# Shaping a nanobody against a putative Bacteroides alcohol dehydrogenase

The target is a putative alcohol dehydrogenase from Bacteroides, and the chain used here may represent only one domain of it.

Target sequence: MDTILLARFQSDYRANLLCSVLKNEGIESFKRNENSATVLAGLPGFEIEVYVFDKDYERAKEIYAEGFPDAAQ

The binder is a nanobody of 124 residues, with the starting sequence: QVQLVESGGGLVQAGGSLRLSCAASGRTFSIKNMGWFRQAPGKEREFVAAIKWSSGRTYYADSVKGRFTISRDNAKNTVYLQMNSLKPEDTAVYYCAADERSSLGFLDDAYDYWGQGTQVTVSS

Modelled complex:
Amino acid sequence: MDTILLARFQSDYRANLLCSVLKNEGIESFKRNENSATVLAGLPGFEIEVYVFDKDYERAKEIYAEGFPDAAQ
Amino acid sequence: QVQLVESGGGLVQAGGSLRLSCAASGRTFSIKNMGWFRQAPGKEREFVAAIKWSSGRTYYADSVKGRFTISRDNAKNTVYLQMNSLKPEDTAVYYCAADERSSLGFLDDAYDYWGQGTQVTVSS
Repeated sequence: MDTILLARFQSDYRANLLCSVLKNEGIESFKRNENSATVLAGLPGFEIEVYVFDKDYERAKEIYAEGFPDAAQ
Repeated sequence: QVQLVESGGGLVQAGGSLRLSCAASGRTFSIKNMGWFRQAPGKEREFVAAIKWSSGRTYYADSVKGRFTISRDNAKNTVYLQMNSLKPEDTAVYYCAADERSSLGFLDDAYDYWGQGTQVTVSS
């Protein structure tokens, strides 16, 4: 069972909020802190990535788009 | 313009229940979404629950899973928050929020109108 990147945040608060709503919807999620990748790429601060399983991706994407205004693909 | 008035807050013992109401007045026919946020002393305001008016779809923060239920009465332009199995951690000022845009948000900056808040205190 593979995981897919759902969203990136520069805020632990926003990542935790998405994960909280996903968990309540019965969707497992996984956070990944990309500090080293962010520094190497020269991006500001650090990036928190949220992953979900393939089977949950379409529903999770709906939730993300519903809750975060800039979620249009 | 839309005005929001919360009611139903108060003091309750742990394990108890409260039902919050938020009545909207003014240009209420333009409301697309409503939600509840809460803020405890010394903490950031946090998302509790929201309802999308068009679909009736609801969302909840994990911390209130299975204990809180958001509902609506379209005829009265009123949203409710039924809070069961209350814990001392639920102690906060609860804010009703409403928004005229088509997108529902989990973030407080997604909402155009806010009530003044109602205090909920859960004693142990």

The site is largely helical and draws on two stretches of the target, Y13 to E25 and I63 to P69, which mix hydrophobic, polar and charged side chains. Residues are numbered sequentially along each chain, without an antibody numbering scheme, and the binder's variable loops are called CDR1, CDR2 and CDR3.

Every structure and effect described here comes from computational prediction, not measurement. Each variant is built on and compared with the parent, the best design up to that point. The first parent is the starting design, which has no reliable placement on the target.

## 1. Y59I + L104R

Binder Y59 in CDR2 becomes isoleucine, and L104 in CDR3 becomes a positively charged arginine. Neither original residue has assignable contacts. The pair is predicted to destabilize the complex. The variant's position is also uncertain, so no contact explains the loss.

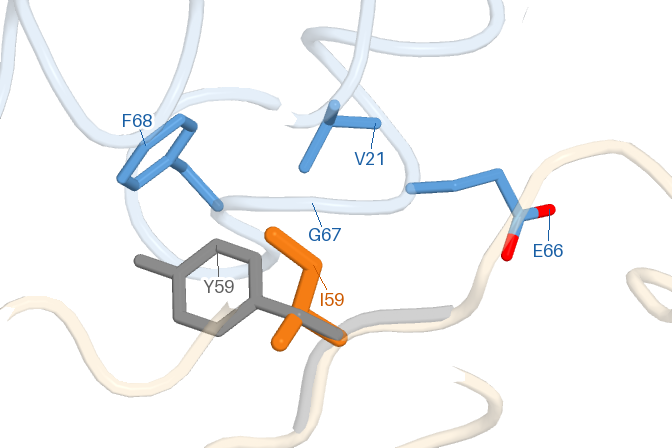
Y59I near target V21, E66, G67 and F68, with the parent overlaid on the variant's pose, the old side chain in gray, the new in orange and target residues in blue. Only one of the repeated predictions is pictured each time, with dashes for its possible hydrogen bonds; the description keeps to bonds found in a majority of the models.

## 2. R57D + Y59N

These CDR2 changes reverse the charge at binder position 57 and exchange the ring at 59 for a small amide. The old residues' partners are unknown. The prediction is a less stable complex. No dependable pose emerges, and the two effects cannot be separated.

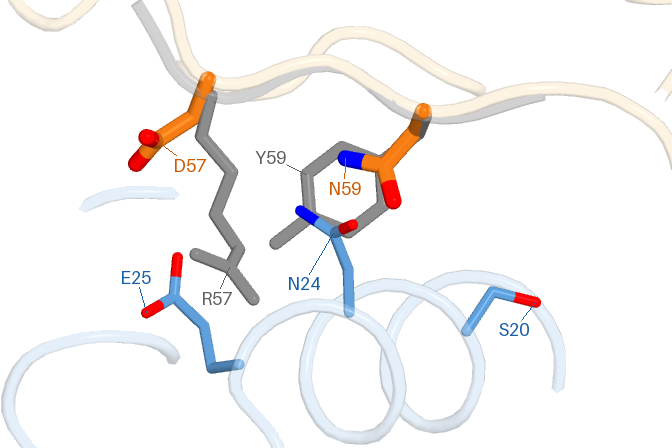
R57D + Y59N near target S20, N24 and E25, with the parent overlaid on the variant's pose.

## 3. L104V + F106D

In CDR3, binder L104 shortens to valine and F106 becomes aspartate, both without defined contacts beforehand. Together they are predicted to destabilize the complex. The binder remains unplaced, although trading a phenyl ring for a charge plausibly removes a surface suited to burial.

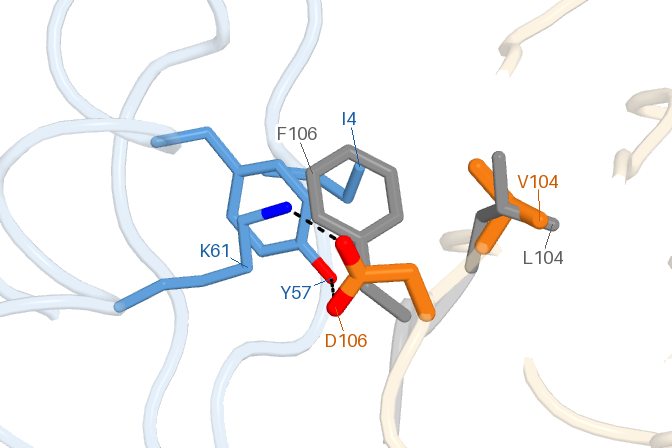
L104V + F106D near target I4, Y57 and K61, with the parent superimposed on the variant's pose.

## 4. T58Y + F106Y

Tyrosine replaces binder T58 and F106, neither of which has a known partner, adding bulk at the first and a hydroxyl at the second. The computed effect is destabilizing. With the orientation still unresolved, the cause stays open.

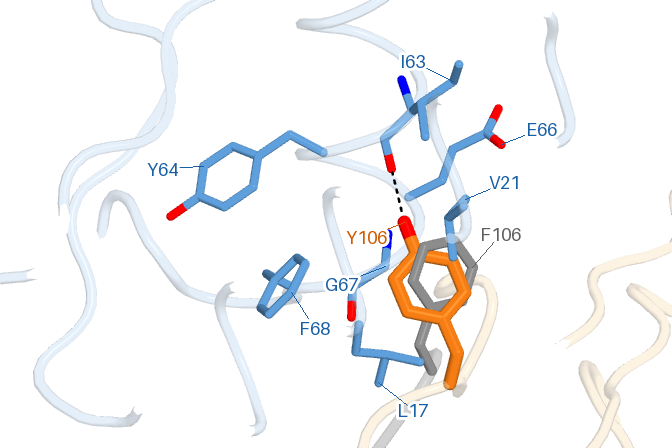
F106Y among target L17, V21, I63, G67 and F68.

## 5. R57K + G105L

Binder position 57 keeps its positive charge, while the flexible G105 gains a hydrophobic side chain. What either touches in the parent is uncertain. This variant is predicted to destabilize the complex, and it offers no trustworthy contacts to explain why.

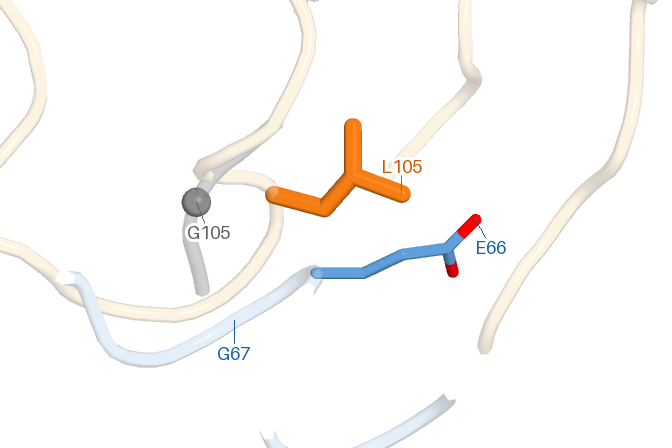
G105L beside target E66 and G67.

## 6. Y59G

A single change removes the side chain of binder Y59, whose contacts are undefined. Predicted stability falls. There is no reliable pose to inspect, but the result suggests that the tyrosine supplies useful surface, or that glycine leaves CDR2 too mobile.

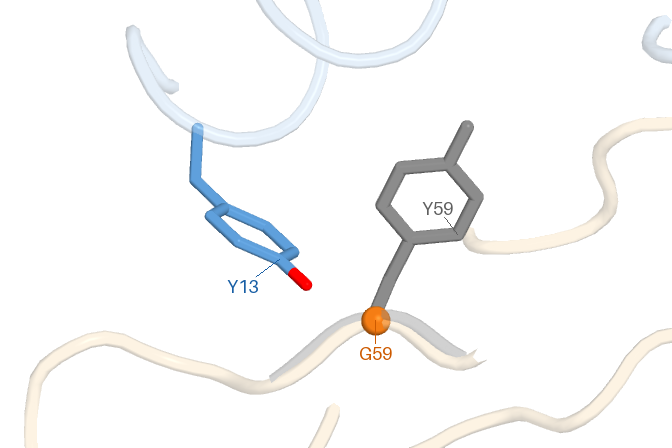
Y59G near target Y13, with the parent overlaid on the variant's pose.

## 7. L104V

Binder L104, with no assignable partner, becomes the shorter, beta-branched valine. The change is predicted to stabilize the complex, and this variant becomes the parent.

The binder now takes a defined position, with V104 resting against target E66 and hydrogen bonding to it through the binder's backbone. Valine restricts backbone geometry and may hold CDR3 in a suitable shape. Variant 3 differs from this one only by F106D, which implicates the aspartate in that earlier loss.

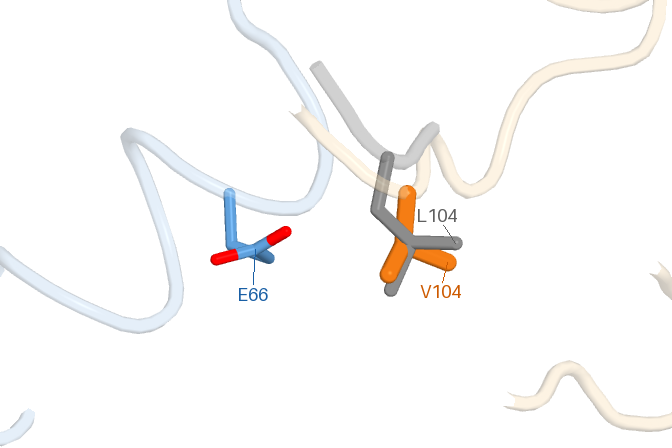
L104V beside target E66.

## 8. G105N

Asparagine replaces binder G105, which shares a backbone-to-backbone hydrogen bond with target E66. On this parent, the change is predicted to destabilize the complex. The pose becomes uncertain, perhaps because the loop in its present form accommodates a side chain poorly here.

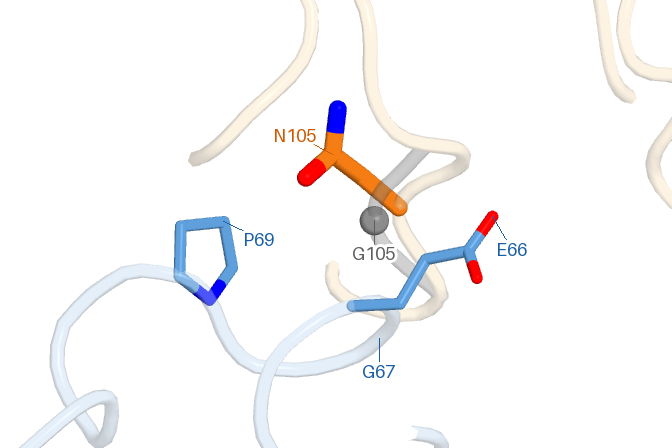
G105N near target E66, G67 and P69.

## 9. Y59G + S103G

Two binder residues become glycine: Y59, which lies against target V21 and E66, and S103, which touches target E66 and P69. A less stable complex is predicted. The binder loses its defined placement, plausibly through reduced packing and looser loops. Variant 6 suggests that Y59G contributes.

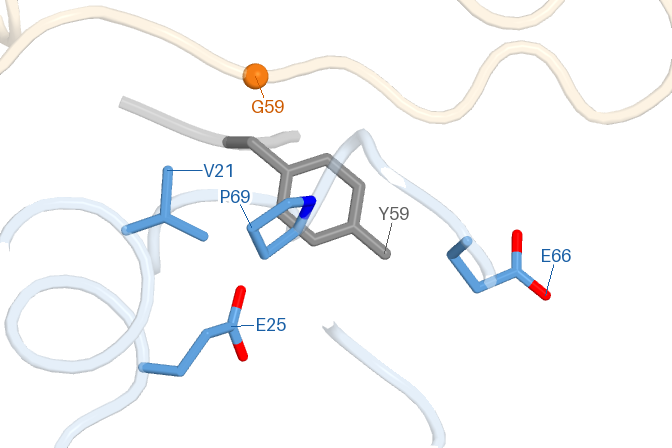
Y59G near target V21, E25, E66 and P69.

## 10. R57K + F106W

Binder R57, changed to lysine, forms a salt bridge with target E25 and lies near the like-charged target R59. Binder F106, enlarged to tryptophan, nestles among target L17, V21, I63, G67 and F68, with a backbone-to-backbone hydrogen bond to G67.

The pair is predicted to destabilize the complex strongly, leaving no reliable pose. The indole may fit the hydrophobic patch poorly, and lysine may not reproduce arginine's reach, but neither change is isolated.

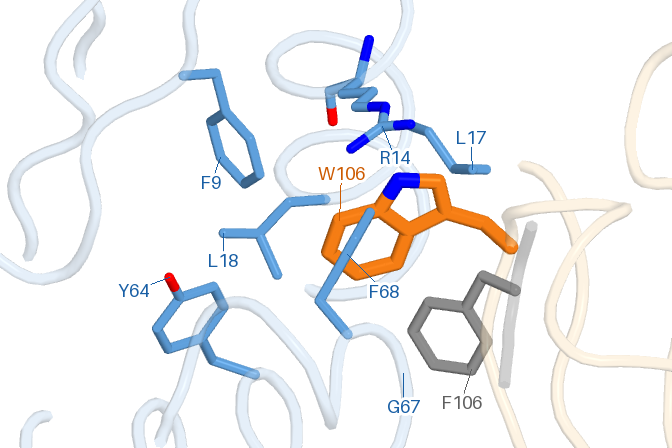
F106W near target R14, L17, L18, G67 and F68, with the variant overlaid on the parent's pose.

## 11. K52R + G105F

Both binder positions engage target E66, K52 through a salt bridge and G105 through the backbone. The modelled complex is greatly destabilized, and its contacts can no longer be assigned. Arginine preserves the charge, so crowding around E66 by either larger residue is a plausible cause.

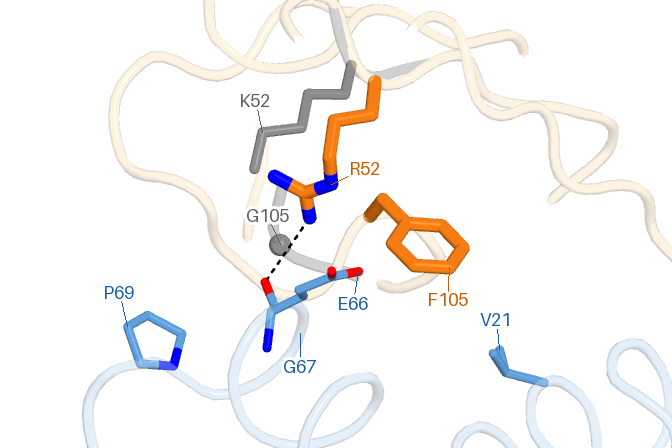
K52R + G105F near target V21, E66, G67 and P69.

## 12. S102H + L107H

Histidine replaces binder S102, which only grazes target E66, and L107, which leans on target R14 and F68. The prediction is a large destabilization, with no settled pose. A polar ring may substitute poorly for leucine against F68, although added bulk at 102 could also disturb CDR3.

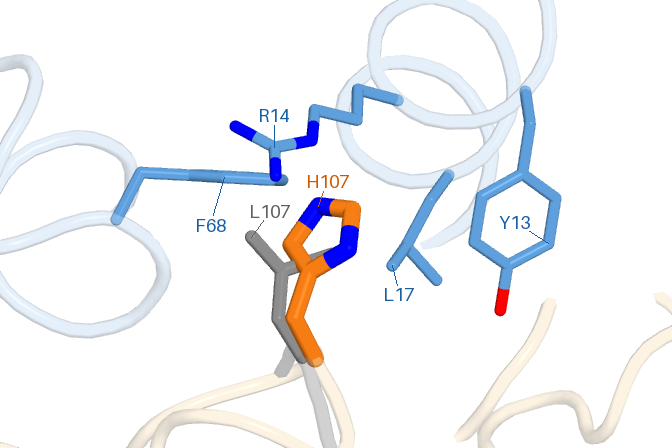
L107H near target Y13, R14, L17 and F68, with the variant superimposed on the parent's pose.

## 13. F106T + D109Q

Binder F106, seated in the hydrophobic patch, shrinks to threonine. Binder D109, which forms a salt bridge with target R14, becomes neutral glutamine. These changes are predicted to destabilize the complex severely. The placement becomes unreliable, likely reflecting the loss of aromatic packing, the ion pair, or both.

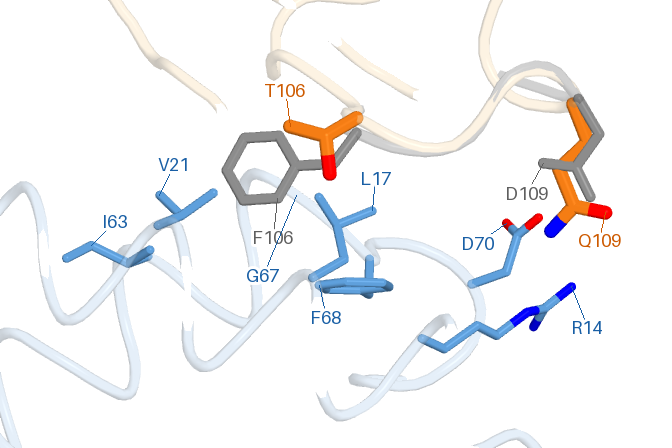
F106T + D109Q near target R14, L17, V21, I63 and F68, with the variant overlaid on the parent's pose.

## 14. D99N + S103K

Binder D99, which has no persistent target contact, becomes asparagine, and S103, which touches target E66 and P69, becomes lysine. The pair is predicted to stabilize the complex strongly, and both changes pass into the new parent.

K103 touches the same residues as serine and N99 gains no lasting partner, so these contacts do not explain the gain. Both changes make CDR3 more positive, which may suit the acidic E66, although K103 shows no salt bridge. An effect on loop shape is also possible, and neither change can take sole credit.

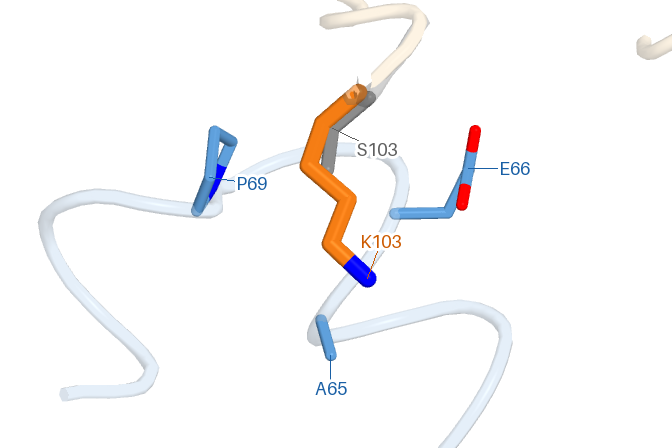
S103K beside target A65, E66 and P69.

## 15. L107T

Binder L107, now in contact with target Y13, R14 and F68, becomes the smaller, more polar threonine. Predicted stability is essentially unchanged, and the parent keeps leucine.

T107 retains R14 and F68 but loses Y13, while binder D109 comes near the like-charged target D70. The Y13 contact therefore seems dispensable, and a compact, partly polar residue appears adequate here.

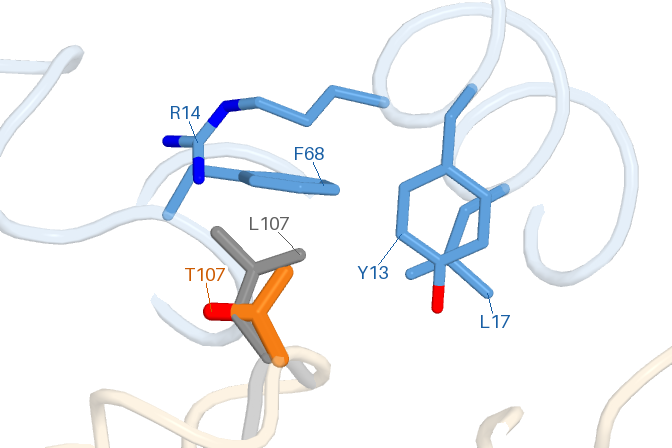
L107T near target Y13, R14, L17 and F68.

## 16. Y59N + G105H

Asparagine replaces binder Y59, which rests on target E66, and histidine replaces G105, which bonds to that residue's backbone. The complex is predicted to be sharply destabilized, and its geometry becomes uncertain. Lost tyrosine packing would agree with the other replacements at 59, though the ring at 105 may also interfere.

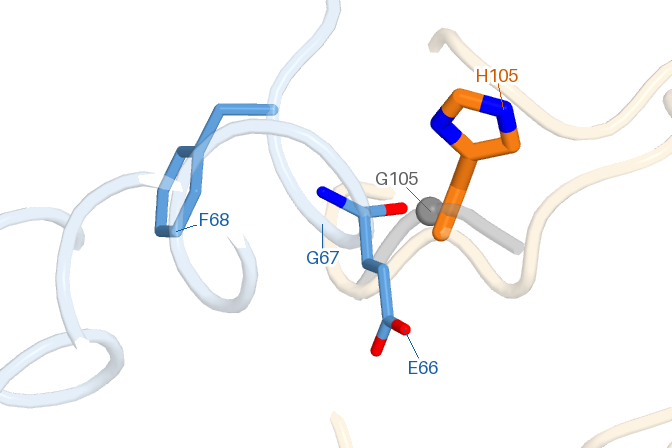
G105H near target E66, G67 and F68.

## 17. F29S + G105N

Binder F29, in CDR1 and without a persistent target contact, becomes serine. Binder G105, hydrogen bonded to the backbone of target E66, becomes asparagine. The combination is predicted to stabilize the complex and becomes the parent.

N105 preserves the backbone bond and adds packing against target P69. Yet G105N alone is unfavorable in variant 8, so its effect appears to depend on context. D99N + S103K may have prepared the loop to accept it, or F29S may supply the benefit indirectly.

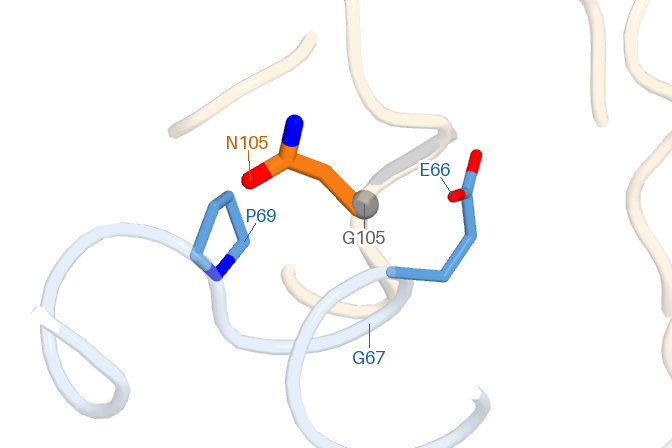
G105N beside target E66, G67 and P69.

## 18. V104R

Arginine replaces binder V104, which contacts target E66 through packing and a backbone hydrogen bond. The change is predicted to destabilize the complex greatly, and the parent stands.

No dependable pose remains, despite the prospect of pairing opposite charges. Since valine also outperforms leucine, this position probably needs a compact shape more than a complementary charge.

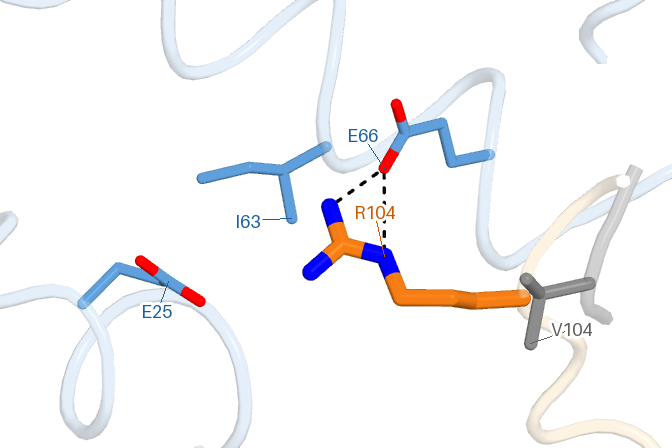
V104R near target E25, I63 and E66.

## What this target wants from a binder

The best design is variant 17, carrying F29S + D99N + S103K + L104V + G105N. It has a confidently modelled interface and is predicted to form a far more stable complex than the starting design.

Final sequence: QVQLVESGGGLVQAGGSLRLSCAASGRTSSIKNMGWFRQAPGKEREFVAAIKWSSGRTYYADSVKGRFTISRDNAKNTVYLQMNSLKPEDTAVYYCAANERSKVNFLDDAYDYWGQGTQVTVSS

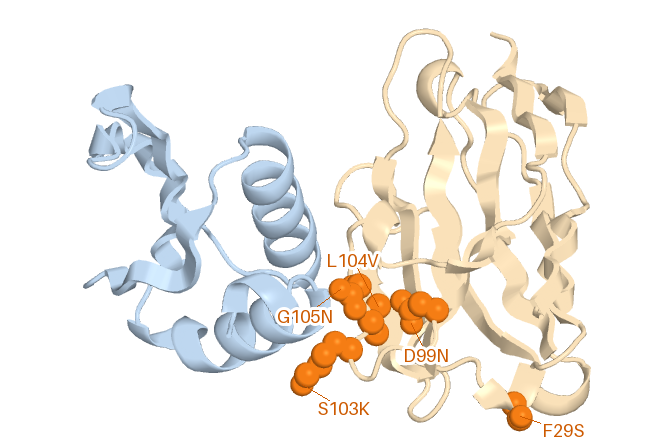
The final complex, with the target in pale blue, the binder in pale orange and side chains that differ from the start as orange spheres.

The predictions favor an interface built around binder residues 103 to 107. F106 covers the hydrophobic patch of target L17, V21, I63 and F68, while the backbone from 104 to 106 hydrogen bonds to target E66 and G67. Valine is the preferred residue among those tried at 104, and leucine or threonine serves at 107. Lysine at 103 is favored together with asparagine at 99. Asparagine at 105 is favored only on that background, in company with serine at 29.

CDR2 supplies complementary charge, with binder K52 pairing with target E66 and binder R57 with target E25, while the ring of binder Y59 lies on target V21 and E66. The framework adds contacts that no variant tests. Binder F47 meets target L17 and V21, binder Y60 and K65 meet target N24, and binder D62 hydrogen bonds to target S20 and forms a salt bridge with target K23.

The predictions argue most directly against arginine at binder position 104 and glycine at 59. Paired changes also caution against replacing F106, putting large side chains at 105, or assuming that lysine and arginine are interchangeable in the salt bridges. Overall, they favor a compact CDR3 segment that lays its backbone against the target and its phenylalanine on the hydrophobic patch, with positive charge nearby only where the loop can accommodate it.